# Editing a nanobody against a staphylococcal eL8/eL30-family protein

The target is a small Staphylococcus protein, or possibly one domain of it, annotated as containing a ribosomal protein eL8/eL30/eS12/Gadd45 domain. The binding site spans a strand, a neighboring loop and the helices on either side. The binder is a 124-residue nanobody.

Target sequence: MTKQQIFNFLGLAMRARKVKSGEAVLLTEIKKQQAKLVILASDASENSLKNIKNKCETYNVPFRIFGTRAELGQSLGKAERVNVGVTDIGFASKLVSMIDEYSKE

Starting nanobody: QVQLQESGGGLVQAGDSLRLSCAASGRTSSLDTMGWFRQAPGKEREFVAGIRLKGGRTHYADFVKGRFTISRDNVKNTVYLQMNSLKPEDTAVYYCAAERGYGGTLQEPFVSYWGQGTQVTVSS

Modelled complex:
Amino acid sequence: MTKQQIFNFLGLAMRARKVKSGEAVLLTEIKKQQAKLVILASDASENSLKNIKNKCETYNVPFRIFGTRAELGQSLGKAERVNVGVTDIGFASKLVSMIDEYSKE
Amino acid sequence: QVQLQESGGGLVQAGDSLRLSCAASGRTSSLDTMGWFRQAPGKEREFVAGIRLKGGRTHYADFVKGRFTISRDNVKNTVYLQMNSLKPEDTAVYYCAAERGYGGTLQEPFVSYWGQGTQVTVSS
Repeated sequence: MTKQQIFNFLGLAMRARKVKSGEAVLLTEIKKQQAKLVILASDASENSLKNIKNKCETYNVPFRIFGTRAELGQSLGKAERVNVGVTDIGFASKLVSMIDEYSKE
Repeated sequence: QVQLQESGGGLVQAGDSLRLSCAASGRTSSLDTMGWFRQAPGKEREFVAGIRLKGGRTHYADFVKGRFTISRDNVKNTVYLQMNSLKPEDTAVYYCAAERGYGGTLQEPFVSYWGQGTQVTVSS
């Protein structure tokens, strides 16, 4: 499992319209139980991550720290992204499996 | 690369207590969250309780209503489920579950490892 394979799969989820980004949008998706996984950039500030992490905990939404802001943005065809929400359980569970396997390597 | 071994199940009377244990072995340093699910005959497996291995934050299903307490022994890599005031409807196979990676919620699609289960039977 490579880092690029994970970003490619995230891009597939984006093209399938199963990805949201942007803090305000994502906080709404977390509260509505539409976000099934949140991916947080490894180089994001603690303050920017704290609010998202707290909401994930409150609404029982899993999250993972994976990729830099630049890498996350690039995988979606966009500018830098601090946070990314995956709104489909199939994509979410597969991404978690891939990220967790990558972290073992 | 992680194995989960449950113990402590058995046959008890309504109102009794039981303590379940789940010992984790192997590459346990990657685990973030452990906990318990249960499955009664003819029913779907359902979440019971979870605990963060770092920090110890706990989470319980609504049906627990304060009767069950989850805890962890960091030295033994073991989690426990103390079940008090048991009812016949608590009869089920109880499964230990563990999730890798930071930020886990112990939801069934994200569970990384399962135990083999231990039977709890509560007679009226």

Residues are numbered sequentially along each chain, with no antibody numbering scheme. Every structure and binding outcome here is a computational prediction, not a measurement.

At the start, nanobody Arg52 and Arg57, in the CDR2 loop, form salt bridges with target Glu57. The CDR3 loop, which holds every other position edited below, runs along target residues 60 to 65 and reaches a largely hydrophobic patch around Ile89 and Val96. Each round edits the incumbent, the best design so far, beginning with this one.

## Round 1: G101L

Nanobody Gly101 only grazes target Arg64 and Asp100. With leucine in its place, the design ranks far worse and has no reliably predicted binding pose. A bulky side chain may not fit here, or the loop may need glycine's backbone freedom.

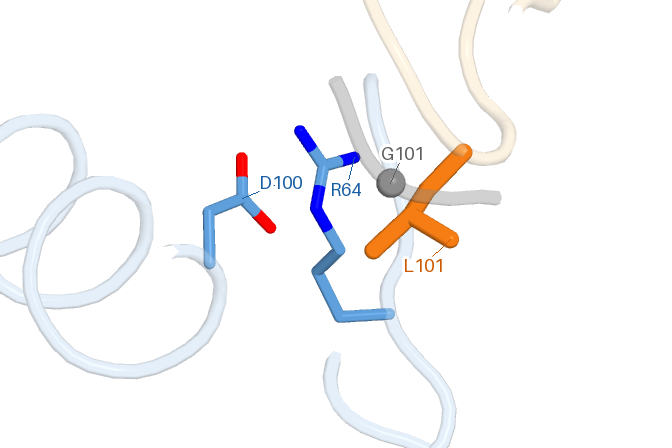
G101L beside target Arg64 and Asp100, with the old side chain gray, the new one orange and target residues blue. Throughout, dashed lines are the polar contacts of just the one model drawn; the text follows the consensus of the predictions, so the two can differ.

## Round 2: Y102F + G103H

Nanobody Tyr102 packs against target Phe63 and Ile65, and its backbone hydrogen-bonds to Arg64. Nanobody Gly103 makes a backbone-to-backbone hydrogen bond with target Phe63. The pair is computed to be strongly unfavorable, and the pose becomes uncertain. Histidine may crowd the backbone pairing, but its effect cannot be separated from losing the tyrosine hydroxyl.

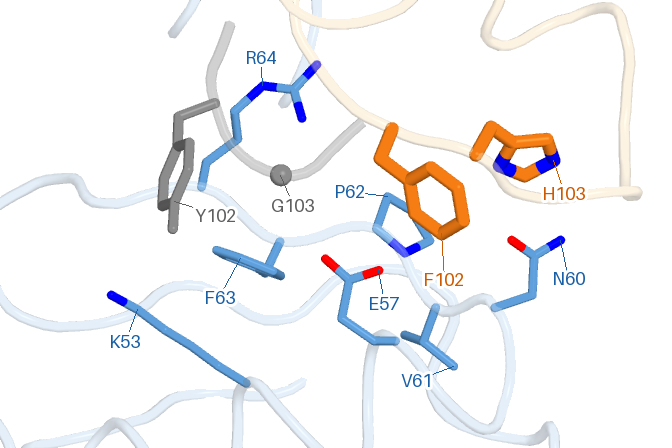
Y102F + G103H overlaid on the incumbent's pose, near target Pro62, Phe63 and Arg64.

## Round 3: E99W + F110S

Nanobody Glu99 forms a salt bridge with target Arg64, while Phe110 rests on target Pro62, Ile89, Ala92, Ser93 and Val96. This variant ranks far worse, with no dependable pose. It gives up both a charge pair and a broad hydrophobic contact, and either loss could be responsible.

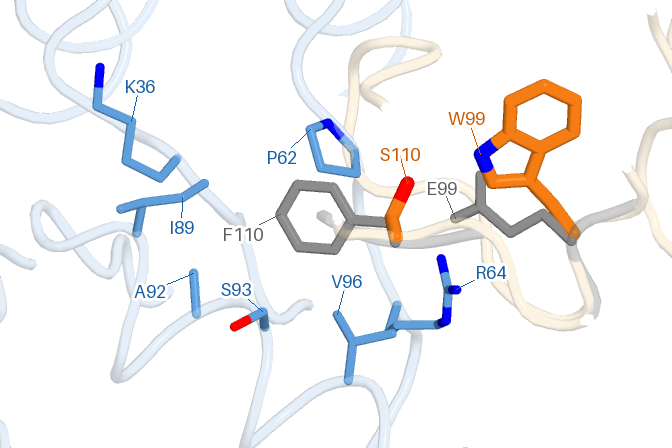
E99W + F110S overlaid on the incumbent's pose, near target Arg64, Ile89 and Val96.

## Round 4: Y102E + G103A + F110L

These edits replace the two nanobody residues lying against target Phe63, along with the ring on the hydrophobic patch. The result is computed to be highly unfavorable, and no convincing complex emerges. Glutamate puts a charge beside nonpolar groups and leucine offers less surface than phenylalanine, though no single cause is isolated.

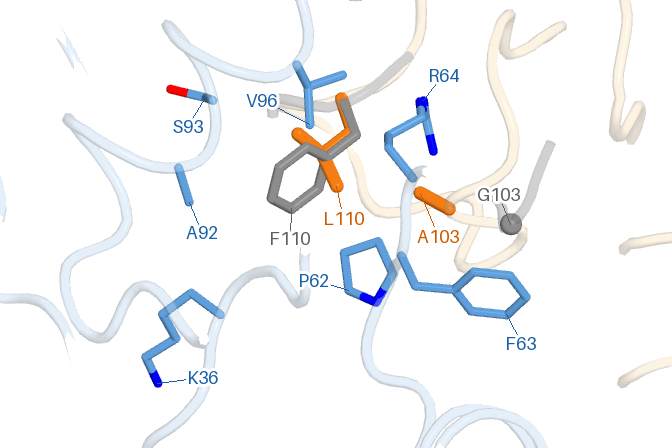
G103A and F110L overlaid on the incumbent's pose, near target Pro62, Phe63 and Val96.

## Round 5: E99D

Aspartate keeps the charge of nanobody Glu99, the partner of target Arg64, but is one methylene shorter. The design ranks far worse and its placement is unreliable. Charge alone is apparently insufficient: side-chain length may matter for reaching the arginine or for shaping the loop.

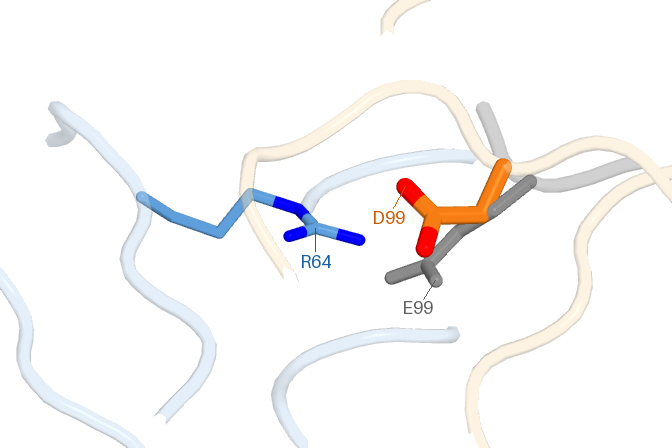
E99D beside target Arg64.

## Round 6: G101D + T105E

Nanobody Gly101 sits near target Arg64 and Asp100, and Thr105 packs on target Asn60, Val61 and Pro62. Making both acidic is computed to be strongly unfavorable, leaving the pose unresolved. Repulsion from target Asp100 or Glu57 is plausible, as is the cost of losing glycine.

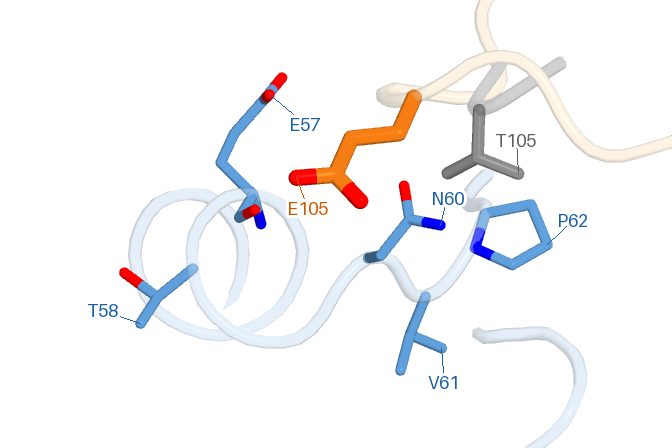
T105E overlaid on the incumbent's pose, near target Asn60, Val61 and Pro62.

## Round 7: G101A

Alanine adds just a methyl group to nanobody Gly101, which scarcely meets target Arg64 and Asp100. The variant ranks worse, by less than the leucine version, and also lacks a trustworthy pose. Since even a methyl is costly, glycine probably permits a tight approach or a backbone conformation that other residues disfavor.

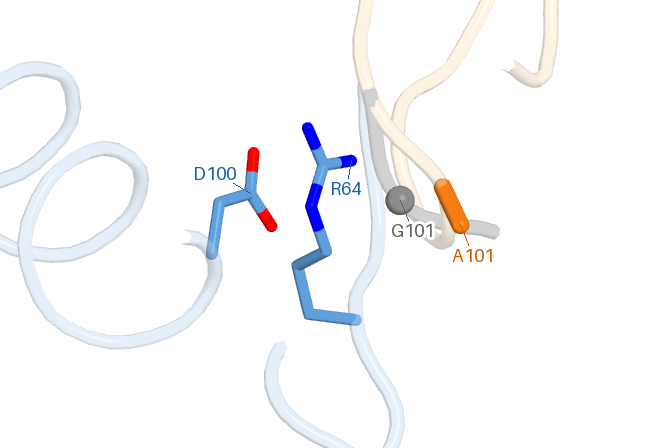
G101A overlaid on the incumbent's pose, beside target Arg64 and Asp100.

## Round 8: R100Q + P109T

Nanobody Arg100 packs on target Asp100 and the like-charged Lys104, hydrogen-bonds to the backbone of that aspartate, and uses its own backbone to bond to target Arg64. Nanobody Pro109 touches target Ile89. Together the edits rank far worse, with no clear binding mode. Any relief of repulsion may be outweighed by losing arginine's reach or proline's rigidity.

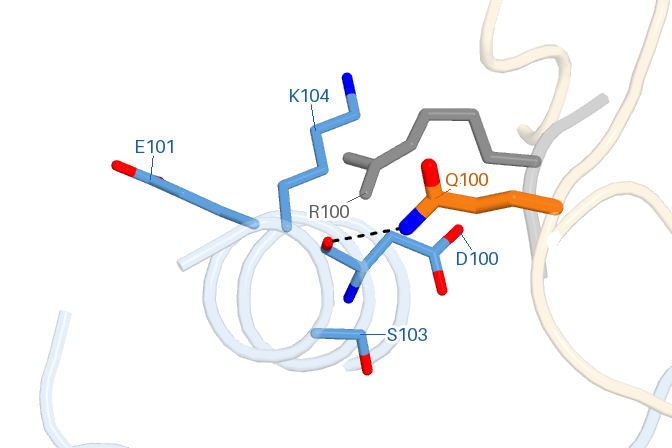
R100Q near target Asp100, Glu101 and Lys104.

## Round 9: Y102V

A small branched side chain replaces nanobody Tyr102, which contacts target Phe63, Ile65 and Arg64. The edit is computed to be favorable, and this design becomes the incumbent. Val102 keeps only the packing on Phe63, so the contacts do not explain the gain. Valine's preference for an extended backbone may suit a segment lying along a strand.

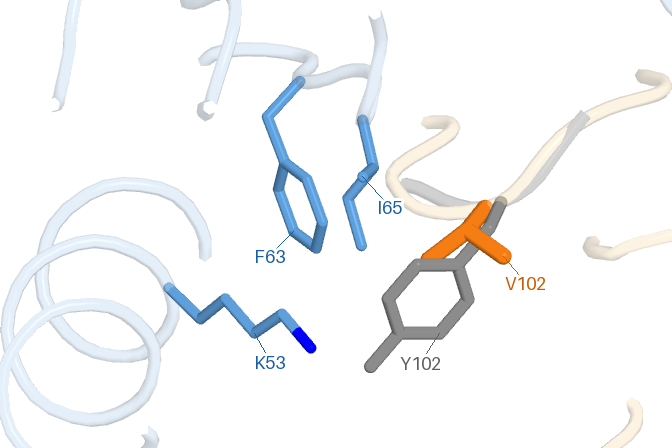
Y102V near target Lys53, Phe63 and Ile65.

## Round 10: R52K + R100S + G101S

Nanobody Arg52 pairs with target Glu57, Arg100 contacts target Arg64 and Asp100, and Gly101 brushes those same two residues. The triple edit ranks far worse. Ser101 packs on Arg64 and hydrogen-bonds to Asp100, but Lys52 and Ser100 hold no stable contact, and nanobody Pro109 leaves target Ile89. The new contacts seem a poor exchange for two arginines and a flexible glycine.

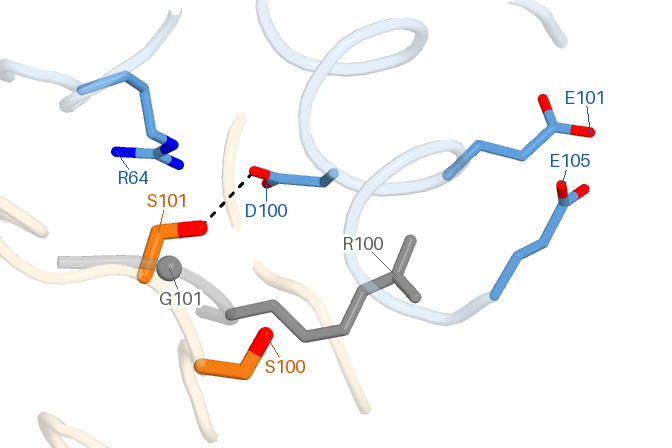
R100S and G101S near target Arg64, Asp100 and Glu105.

## Round 11: V102H + G103T + G104P

Nanobody Val102 packs on target Phe63, Gly103 pairs with its backbone, and Gly104 lightly touches Phe63 and Arg64. The combination ranks far better, and all three edits carry forward.

His102 packs on target Cys56 and Phe63, hydrogen-bonds to Glu57 and Arg64, and takes over the backbone pairing with Phe63, adding a second bond to that backbone. Thr103 packs on target Pro62 and hydrogen-bonds to Arg64, while Pro104 covers target Asn60, Val61 and Pro62. Elsewhere, nanobody Arg57 gains a hydrogen bond to Asn60, Thr105 releases Val61 and Pro62, and Glu99 loses its salt bridge, which is evidently dispensable in this arrangement.

The loop appears to have shifted along the strand, and replacing two glycines probably stiffens it. The credit belongs to the three edits jointly.

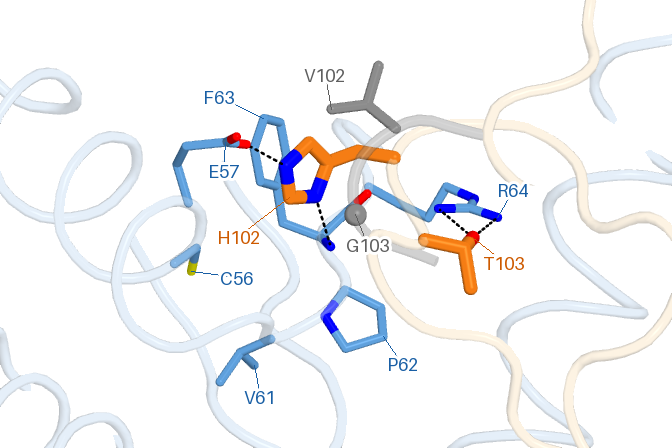
V102H and G103T near target Cys56, Glu57, Phe63 and Arg64, with the old binder overlaid on the new pose.

## Round 12: R57H + P104I

Nanobody Arg57 forms a salt bridge with target Glu57 and hydrogen-bonds to its backbone and to Asn60. Nanobody Pro104 lies over target residues 60 to 62. Replacing both is computed to be strongly unfavorable. His57 finds no lasting partner, and Ile104 packs on Glu57 instead. Nanobody Gln107 gains a bond to the Asn60 backbone, but His102 loses Cys56, Glu57 and one bond to Phe63, suggesting that the disturbance spreads along the loop.

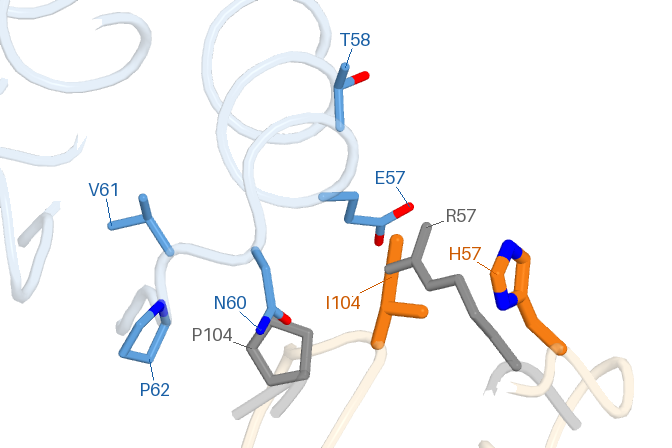
R57H + P104I near target Glu57, Asn60 and Pro62.

## Round 13: R100I + H102F + P109A

Nanobody Arg100 contacts target Arg64, Asp100 and Lys104; His102 bonds to target Glu57, Phe63 and Arg64; Pro109 touches target Ile89. The variant ranks far worse and cannot be placed with confidence. None of the new side chains can hydrogen-bond, which may matter at the first two positions, though the effects are entangled.

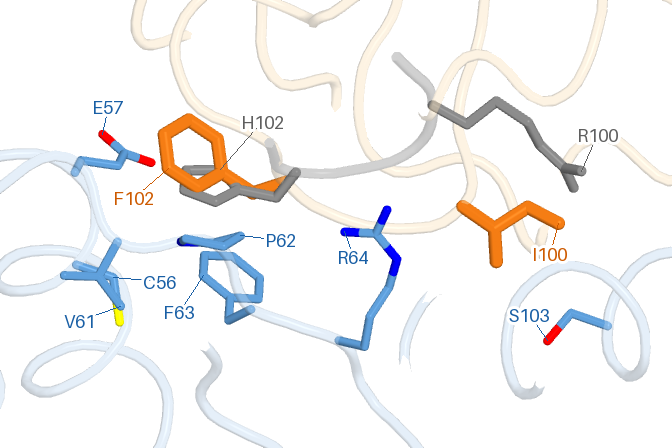
R100I and H102F near target Glu57, Phe63 and Arg64.

## Round 14: H102L + T103G

Nanobody His102 and Thr103 together contact target Cys56, Glu57 and residues 62 to 64. The edits are computed to be highly unfavorable, with no settled pose. Removing two polar side chains and restoring a flexible glycine probably loosens the fit along the strand.

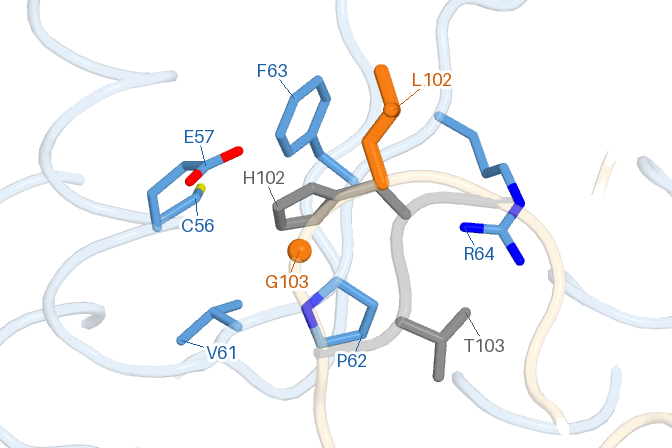
H102L + T103G near target Glu57, Pro62, Phe63 and Arg64.

## Round 15: R52Y + R57A + R100T

Nanobody Arg52 and Arg57 both pair with target Glu57, and Arg100 lies against target Asp100. Without these three arginines the design ranks far worse, and its pose is in doubt. Losing positive charge opposite two acidic residues is a likely cause, although the individual shares are unknown.

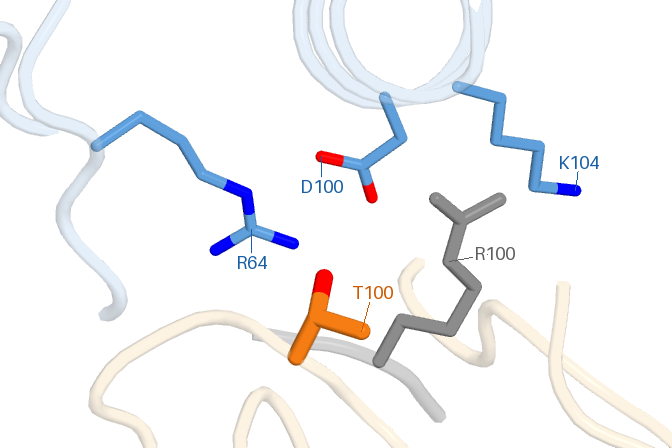
R100T near target Arg64, Asp100 and Lys104.

## Round 16: R100K + H102M

Lysine preserves the charge of nanobody Arg100 beside target Asp100, while methionine replaces the His102 ring between target Glu57 and Phe63. This pairing is computed to be strongly unfavorable and yields no credible pose. Methionine cannot reproduce histidine's hydrogen bonds, so the result need not mean that lysine is at fault.

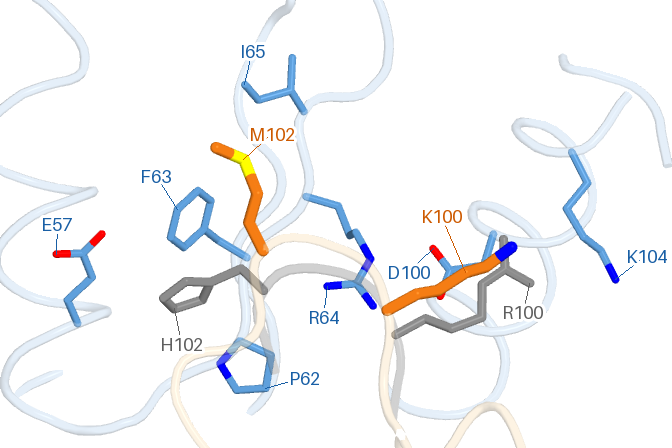
R100K + H102M near target Glu57, Phe63 and Asp100.

## Round 17: R100Q + H102Y

Glutamine neutralizes nanobody Arg100 next to target Asp100 and Lys104. Tyrosine, the starting residue, returns in place of His102 against target Glu57 and Phe63. The design ranks far worse, with no well-defined complex. Tyrosine's longer ring may misplace its polar group, but the arginine loss confounds the comparison.

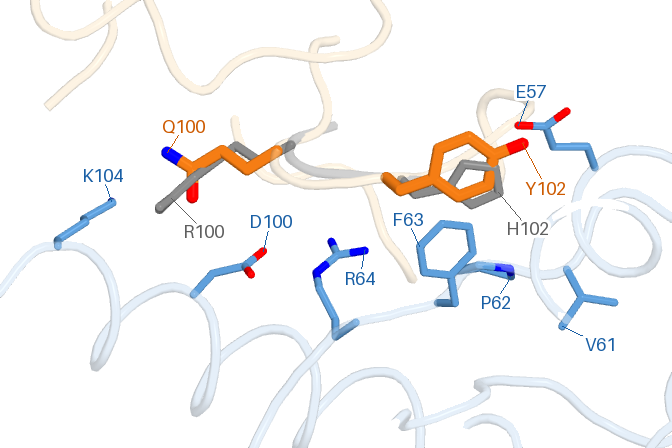
R100Q + H102Y near target Glu57, Phe63 and Asp100.

## Round 18: H102L

Here the only change is to nanobody His102, which packs on target Cys56 and Phe63 amid several hydrogen bonds. Leucine is computed to be strongly unfavorable, and the pose is no longer reliable. This isolates histidine's importance in the remodeled loop, probably because its compact ring can pack and hydrogen-bond at once, whereas leucine can only pack.

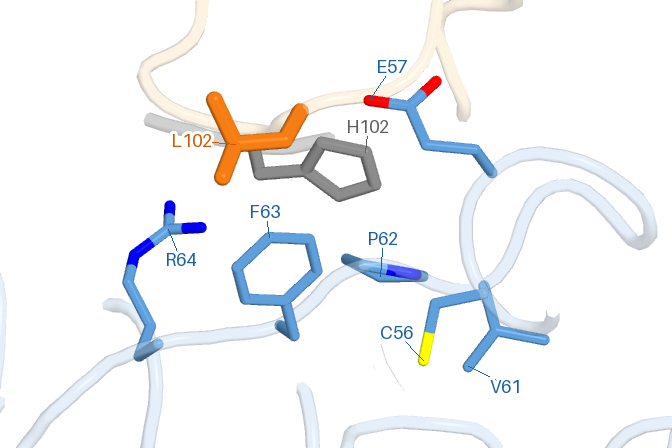
H102L near target Cys56, Glu57 and Phe63.

## Round 19: T105I + F110Y

Nanobody Thr105 now touches only target Asn60, and Phe110 covers target Pro62, Ile89, Ala92, Ser93 and Val96. The variant ranks better and becomes the incumbent. Ile105 still packs on Asn60, while Tyr110 keeps all the ring's contacts and adds a hydrogen bond to the backbone of target Lys36. Nanobody Arg100 also gains packing on target Glu105. The added hydroxyl is an attractive explanation, but neither edit is tested alone.

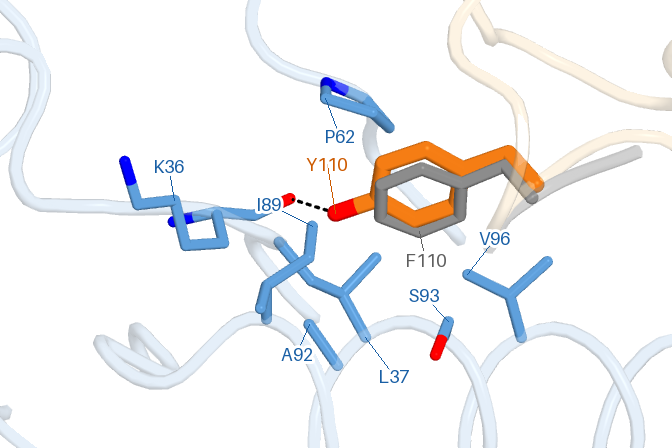
F110Y near target Lys36, Pro62, Ile89 and Val96.

## The resulting design

The best design carries Y102H + G103T + G104P + T105I + F110Y, all in CDR3. It ranks far better than the start, and its interface is predicted with confidence. In that model, nanobody Ser30 in CDR1 also packs on and hydrogen-bonds to target Glu105.

Final nanobody: QVQLQESGGGLVQAGDSLRLSCAASGRTSSLDTMGWFRQAPGKEREFVAGIRLKGGRTHYADFVKGRFTISRDNVKNTVYLQMNSLKPEDTAVYYCAAERGHTPILQEPYVSYWGQGTQVTVSS

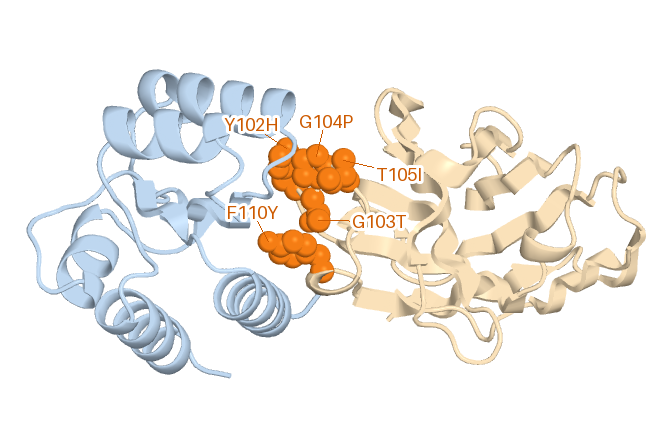
The final complex, with the target pale blue, the nanobody pale orange and side chains that differ from the start as orange spheres.

## What the target wants from a binder

The predictions favor a loop that lies closely along target residues 60 to 64 and pairs with the backbone of Phe63. Histidine at nanobody position 102 is the best-supported side chain there, combining packing with a hydrogen bond to target Glu57. It is favored in company with a small hydroxyl-bearing residue at 103 and proline at 104.

On the hydrophobic patch, the predictions favor an aromatic ring at nanobody position 110, with tyrosine also reaching the target Lys36 backbone, alongside Pro109 and Ile105. They also favor keeping nanobody Arg52 and Arg57 opposite target Glu57, and Arg100 against target Asp100. The evidence for all these positions comes from combined edits.

The changes to avoid, as modeled, are a nonpolar replacement for nanobody His102, stripping out the arginines, and removing the ring at 110. In the starting loop, adding a side chain at Gly101 or shortening Glu99 is also unfavorable, so a residue with few contacts can still be hard to replace.